# Nanobody design against a toxin SymE-like domain-containing protein

The target is a toxin SymE-like domain-containing protein from Comamonadaceae.

Target sequence: MNTETVNNTGIRIGHFYKVPRGFEMPFAGRWLKAVGHHAGCINFRAAAGNFLSLGNATAELLAKHADEVRVTSPKSFC

Starting nanobody, numbered sequentially: DVQLQASGGGSVQAGGSLRLSCVASQNILSLPYMGWYRQVPGSQRERVALIGPDVLEIAGSVEGRFTISRDNAKNSIYLQMNNLKPEDSAVYYCRAETRNVYWGQGTQVTVSS

Structure prediction before any mutation:
């Protein structure tokens, strides 16, 4: 499992991030899986397979405020 | 206030392509989230694609077929729709969000088999 953060954002590929409900982007309350990065953006998958790409600044804010899970499913918290 | 003018809808056969355009009445660099939504009668509007200065989202059902883009000089966003399927038939709406939400008028897309 890659433990290094991508572009100093605090995001780790393969980890899940729950967007806080008060977050200023239209994905509040959703789980996002970090799946890759390219040229100053980090790529995520959301429920239903939606593809999401965030610039590094927005991804850094997500990493600071989101719950993070290293495993493949939030059910590991149960 | 922001006015949005959508165009480019129409009728095509399955496998065909269409390009939707949406022109904003002000500089789209000040609009952090713009996007395309679609609605079939009896259903809620669903987000198809979203674009901003550092945000991009594509719905899984259209990934690989639809592409959202923006042209800052023309204050416009576009939705290129390729390999259209009958289930893509809907009214498509342009939306912009700042502190308020603004909608364009709908443009009908009809895909026949």
């Amino acid at each position: 499992m890659n433990t290094e953060t991508v572009n100093n954002t605090g995001i780790r590929i393969g980890h899940f991030y729950k967007v806080p409900r008060g977050f200023e982007m239209p994905f509040a309350g959703r789980w996002l899986k970090a799946v890759g990065h390219h040229a100053g953006c980090i790529n995520f998958r959301a429920a239903a397979g939606n593809f999401l790409s965030l610039g590094n600044a927005t991804a850094e804010l997500l990493a600071k405020h989101a719950d993070e899970v290293r495993v493949t499913s939030p059910k590991s918290f149960c | 206030d922001v006015q949005l003018q959508a165009s480019g809808g129409g009728s095509v056969q399955a496998g065909g392509s269409l390009r939707l355009s949406c022109v904003a009445s002000q500089n789209i660099l000040s609009l952090p989230y713009m996007g395309w939504y679609r609605q079939v009668p009896g259903s809620q509007r669903e987000r198809v694609a979203l674009i901003g200065p550092d945000v991009l989202e594509i719905a899984g059902s259209v990934e690989g077929r639809f592409t959202i883009s923006r042209d800052n000089a023309k204050n416009s966003i576009y939705l290129q729709m390729n390999n259209l399927k009958p289930e893509d038939s809907a009214v498509y709406y342009c939306r912009a969000e700042t502190r308020n939400v603004y909608w364009g008028q709908g443009t009908q897309v009809t895909v026949s088999s």

All structures and binding effects here are computed predictions, not measurements.

## The binder's CDR1 and CDR2 loops

Problem 1. Binder Tyr33 rests on target Pro26, and binder Asp54 hydrogen-bonds to target Gly55 and Thr58. What happens to affinity with Y33L/D54T?

Solution. Predicted affinity falls sharply. No reliable binding arrangement emerges, so contacts cannot explain the loss.

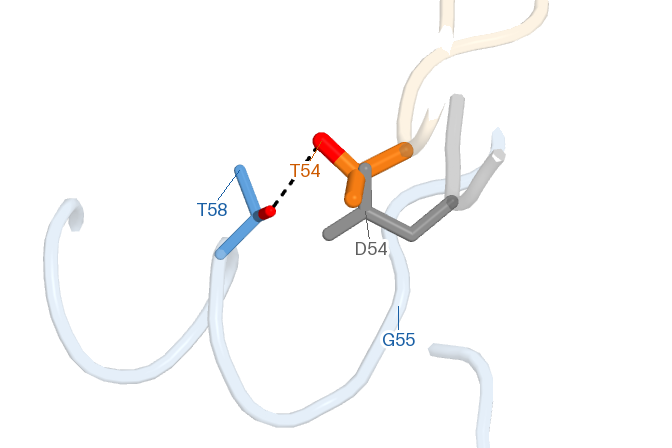
D54T beside target Gly55 and Thr58, with the old side chain gray, the new one orange and target residues blue. Throughout, dashed lines are the polar contacts of just the one model drawn; the text follows the consensus of the predictions, so the two can differ.

Problem 2. Binder Val55 touches target Phe27 and Leu54, while binder Leu56 pairs backbones with target Ser53. How does V55W/L56I alter the interaction?

Solution. The modelled interaction is enhanced, and this becomes the working design. Trp55 spans target Met25, Pro26 and Leu54, and Ile56 adds packing against target Ser53. The broad indole ring plausibly buries more nonpolar surface, though either swap may contribute.

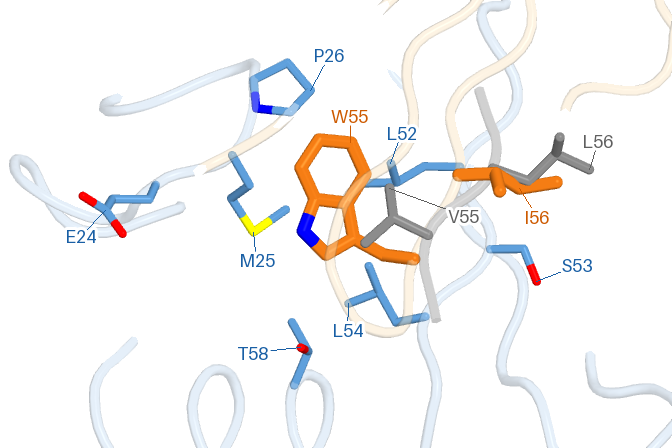
V55W/L56I near target Met25, Pro26, Ser53 and Leu54.

Problem 3. Binder Leu50 touches target Pro26; binder Glu57 lies against target Phe27 and Leu52 and hydrogen-bonds to Asn50. How does L50N/E57D bind compared with the working design?

Solution. It is predicted to bind more weakly. Asn50 in the binder makes no lasting contact, and Asp57 meets only target Pro26 and Phe27. Reduced nonpolar contact and shorter reach may both matter.

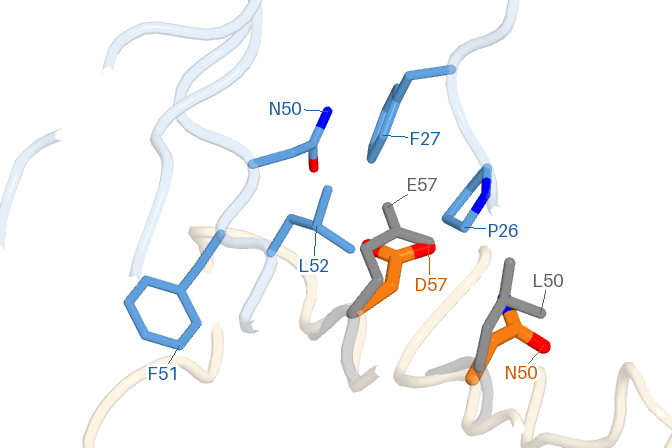
L50N/E57D near target Pro26, Phe27, Asn50 and Leu52.

## Along the target's strand

Problem 4. Binder Trp55 covers target Met25, Pro26 and Leu54, and binder Ile58 pairs backbones with target Phe51. What does W55L/I58T do to affinity?

Solution. Computed affinity falls. Leu55 trades target Pro26 for Leu52, while the new threonine keeps the backbone bond. Both side chains shrink, probably burying less surface.

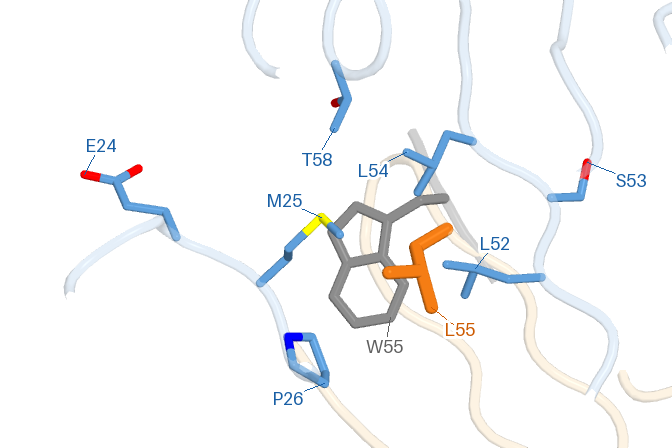
W55L near target Met25, Pro26, Leu52 and Leu54.

Problem 5. Binder Ile56 sits against target Ser53, and binder Ala59 grazes target Asn50. State how I56E/A59S alters the interaction.

Solution. The predicted interaction is diminished. Glu56 keeps its backbone bond to target Ser53 but loses the packing, and Ser59 adds no contact. Glutamate's charge may go uncompensated here.

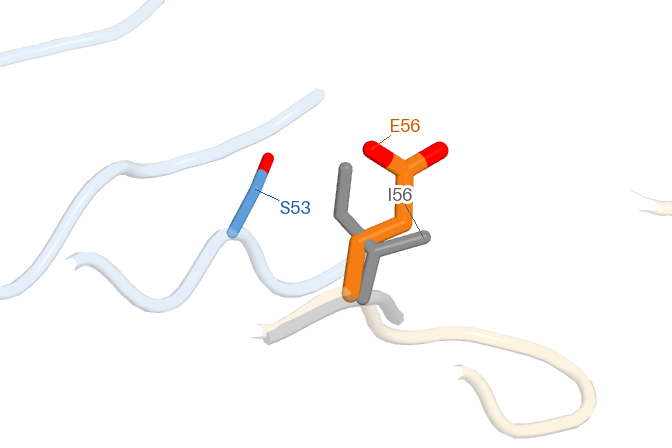
I56E beside target Ser53.

Problem 6. Binder Asp54 bonds to target Gly55 and Thr58; binder Glu57 contacts target Phe27, Asn50 and Leu52. Describe how D54Q/E57V binds.

Solution. It is expected to bind more weakly than the working design. Gln54 loses target Thr58, and Val57 loses target Leu52 and the Asn50 hydrogen bond. Glutamine may be too long for its site, and valine too short.

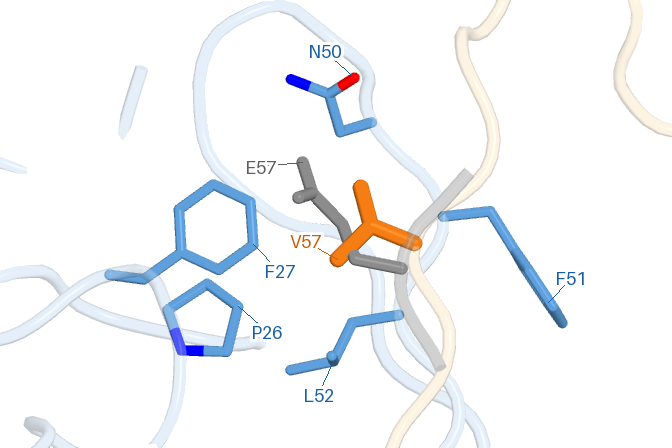
E57V near target Pro26, Phe27, Asn50 and Leu52.

Problem 7. This round revisits binder Ile56, against target Ser53, and binder Ala59, skimming target Asn50. What happens to affinity with I56V/A59V?

Solution. Modelled affinity falls. Val56 keeps only the backbone bond, while Val59 gains packing against target Asn50 as binder Glu57 loses it. Valine may be too small at position 56.

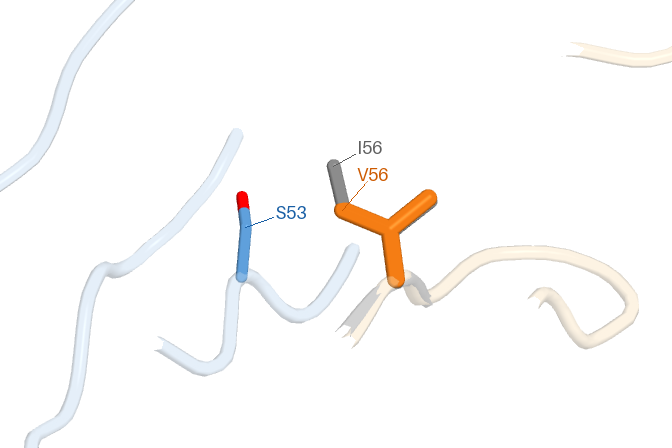
I56V beside target Ser53.

## Around target Thr58 and Phe27

Problem 8. Binder Asp54 holds target Gly55 and Thr58, and binder Glu57 reaches target Phe27, Asn50 and Leu52. How does D54G/E57Y alter the interaction?

Solution. The computed interaction is greatly diminished. Gly54 offers only backbone bonds, and Tyr57 keeps target Phe27 and Asn50 but misses Leu52. Glycine may also loosen the loop.

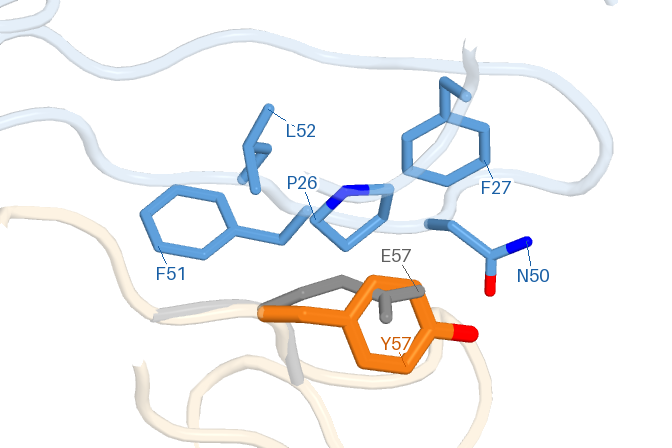
E57Y near target Phe27, Asn50 and Leu52.

Problem 9. Binder Tyr33 currently has no stable partner, while binder Asp54 engages target Gly55 and Thr58. How does Y33K/D54H compare with the working design?

Solution. It is predicted to bind far more weakly. The modelled complex is too uncertain to show why.

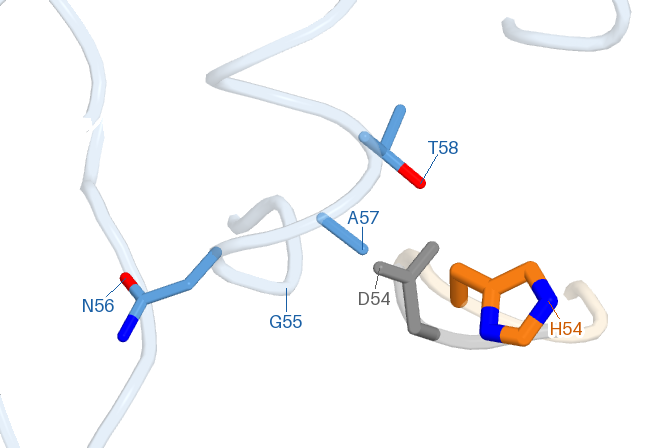
D54H near target Gly55 through Thr58.

Problem 10. Binder Ile56 touches target Ser53, and binder Glu57 touches target Phe27, Asn50 and Leu52. What happens to affinity with I56L/E57D?

Solution. Predicted affinity holds about steady, and the working design stays. Leu56 additionally reaches target Phe51; Asp57 keeps target Phe27 and the Asn50 hydrogen bond but loses Leu52. Gain and loss may cancel.

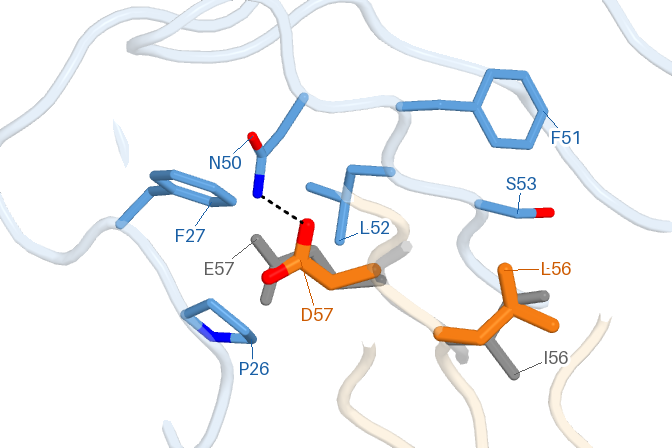
I56L/E57D near target Phe27 and Asn50 through Ser53.

Problem 11. Binder Pro53 makes no lasting contact, and its neighbor Asp54 bonds to target Gly55 and Thr58. State how P53S/D54N alters the interaction.

Solution. The modelled interaction is enhanced, and both swaps carry forward. The new serine just brushes target Glu24. Asn54 still hydrogen-bonds to both partners and now also nestles against target Thr58. A neutral group of aspartate's size may suit this helical spot, or removing proline may relax the loop.

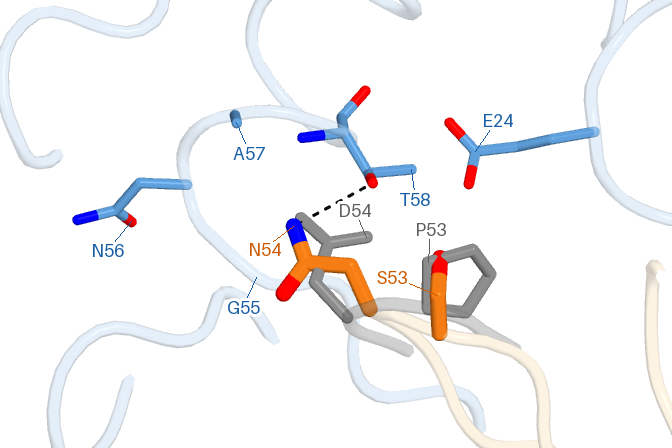
P53S/D54N near target Glu24, Gly55 and Thr58.

## The target's Pro26 loop and neighboring strand

Problem 12. Binder Leu50 touches target Pro26 and Phe27; binder Trp55 covers target Glu24 through Phe27, plus Leu54. Describe how L50S/W55S binds.

Solution. It is expected to bind more weakly than the working design. Ser50 loses steady contact and Ser55 retains only target Phe27. Small polar serines probably leave this mostly nonpolar patch exposed, outweighing a regained salt bridge from binder Glu57 to target Arg30.

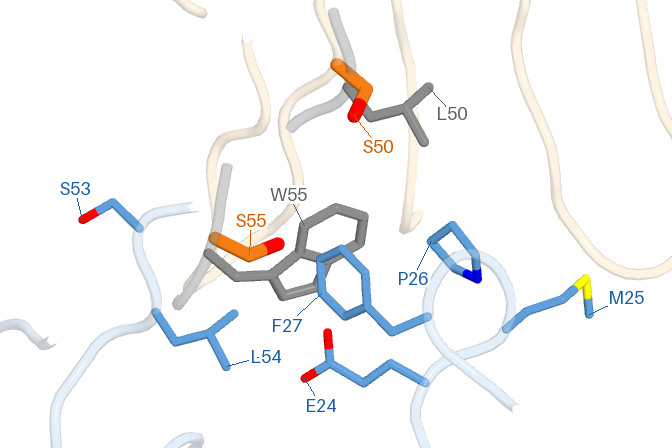
L50S/W55S near target Glu24 through Phe27 and Leu54.

Problem 13. Binder Tyr33 now touches target Pro26, and binder Ile58 pairs backbones with target Phe51. What does Y33W/I58M do to affinity?

Solution. Computed affinity falls sharply. Trp33 adds target Glu24 and Met25, and Met58 adds packing against target Phe51. However, binder Leu50 loses target Phe27, and binder Gly60 loses its bond to target Asn50. The new side chains may nudge the interface out of alignment.

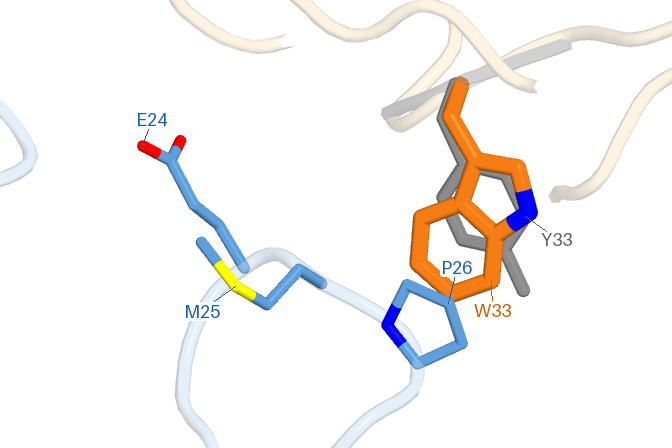
Y33W near target Glu24, Met25 and Pro26.

Problem 14. Binder Trp55 bridges the target's loop and Leu54, while binder Ile58 bonds to target Phe51. How does W55G/I58T alter the interaction?

Solution. The predicted interaction is greatly diminished, with no dependable complex to inspect. Round 4 also includes I58T and suffers less, suggesting that side-chain bulk at 55 matters, although the backgrounds differ.

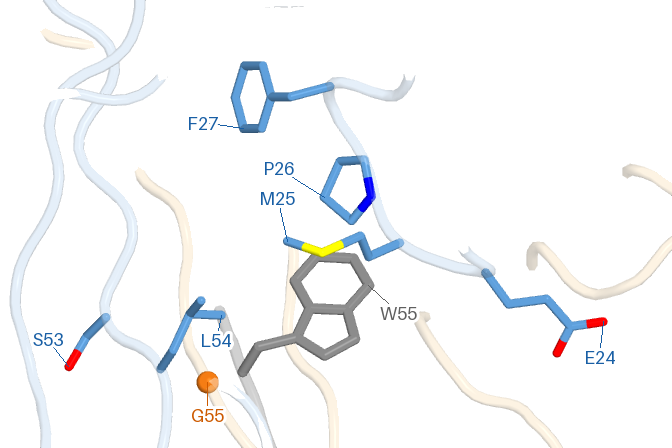
W55G near target Glu24 through Phe27 and Leu54.

Problem 15. Binder Ile56 meets target Ser53; binder Glu57 touches target Phe27 and Leu52 and hydrogen-bonds to Asn50. How does I56L/E57F compare with the working design?

Solution. It is predicted to bind more tightly and becomes the working design. Leu56 adds target Phe51. Phe57 gives up the hydrogen bond but lies against target Phe27, Asn50 and Leu52. Aspartate, valine and tyrosine all miss Leu52, so a nonpolar ring reaching it plausibly helps, though this round does not separate the swaps.

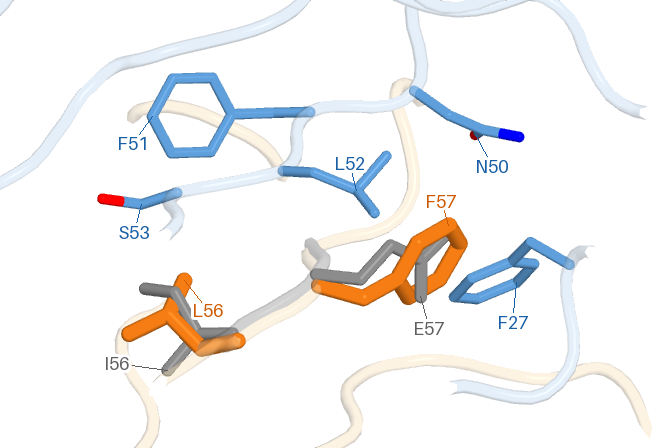
I56L/E57F near target Phe27 and Asn50 through Ser53.

Problem 16. Binder Trp55 covers target Glu24 through Pro26 and Leu54, hydrogen-bonding to Glu24's backbone; binder Ile58 rests on target Phe51. What happens to affinity with W55Y/I58Q?

Solution. Modelled affinity falls sharply, leaving no trustworthy contacts to examine. A smaller ring and a polar residue beside target Phe51 are both possible causes.

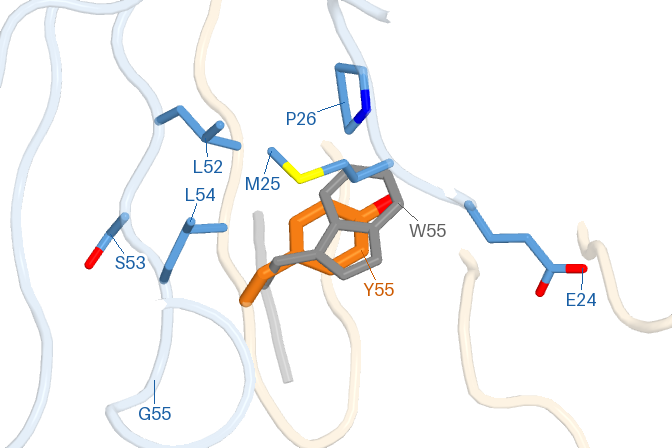
W55Y near target Glu24, Met25, Pro26 and Leu54.

Problem 17. Binder Tyr33 touches target Pro26, and binder Ser53 grazes target Glu24. State how Y33W/S53R alters the interaction.

Solution. The predicted interaction is essentially unaltered, so neither swap is kept. Trp33 still touches target Pro26, and Arg53 finds no lasting partner. This hints that I58M drives the loss in round 13, though the designs differ elsewhere.

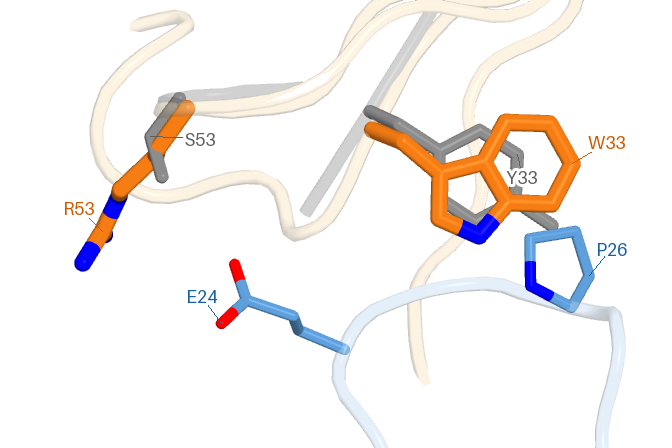
Y33W/S53R near target Glu24 and Pro26.

## The whole interface

The best design comes from round 15 and is predicted to bind far better than the start, with a confidently modelled interface. It carries P53S/D54N/V55W/E57F, with position 56 back at leucine.

Final sequence: DVQLQASGGGSVQAGGSLRLSCVASQNILSLPYMGWYRQVPGSQRERVALIGSNWLFIAGSVEGRFTISRDNAKNSIYLQMNNLKPEDSAVYYCRAETRNVYWGQGTQVTVSS

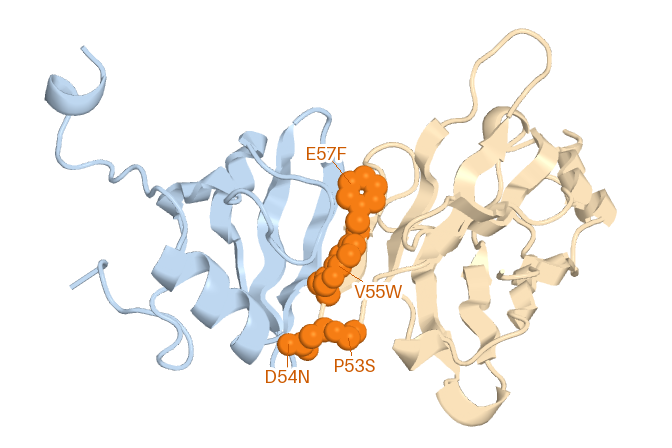
The final complex, with the target pale blue, the binder pale orange and side chains differing from the start as orange spheres.

The predictions favor a CDR2 whose backbone at 54, 56 and 58 pairs with target Gly55, Ser53 and Phe51. On the binder, they favor a short hydrogen-bonding asparagine at 54 alongside serine at 53, tryptophan at 55 spanning the target's loop and strand, leucine or isoleucine at 56, and phenylalanine at 57 reaching target Phe27 and Leu52.

They also favor keeping binder Leu50 and Ile58 for nonpolar packing, and an aromatic at 33 over target Pro26. In the unvaried binder framework, Gly60 bonds to target Asn50 and Glu63 forms a salt bridge with target Arg45.

Because every swap comes paired, the cautions are inferences. The predictions disfavor shrinking binder position 55, making 50 polar, replacing Ile58, putting glutamate or valine at 56, and departing from the aspartate or asparagine shape at 54.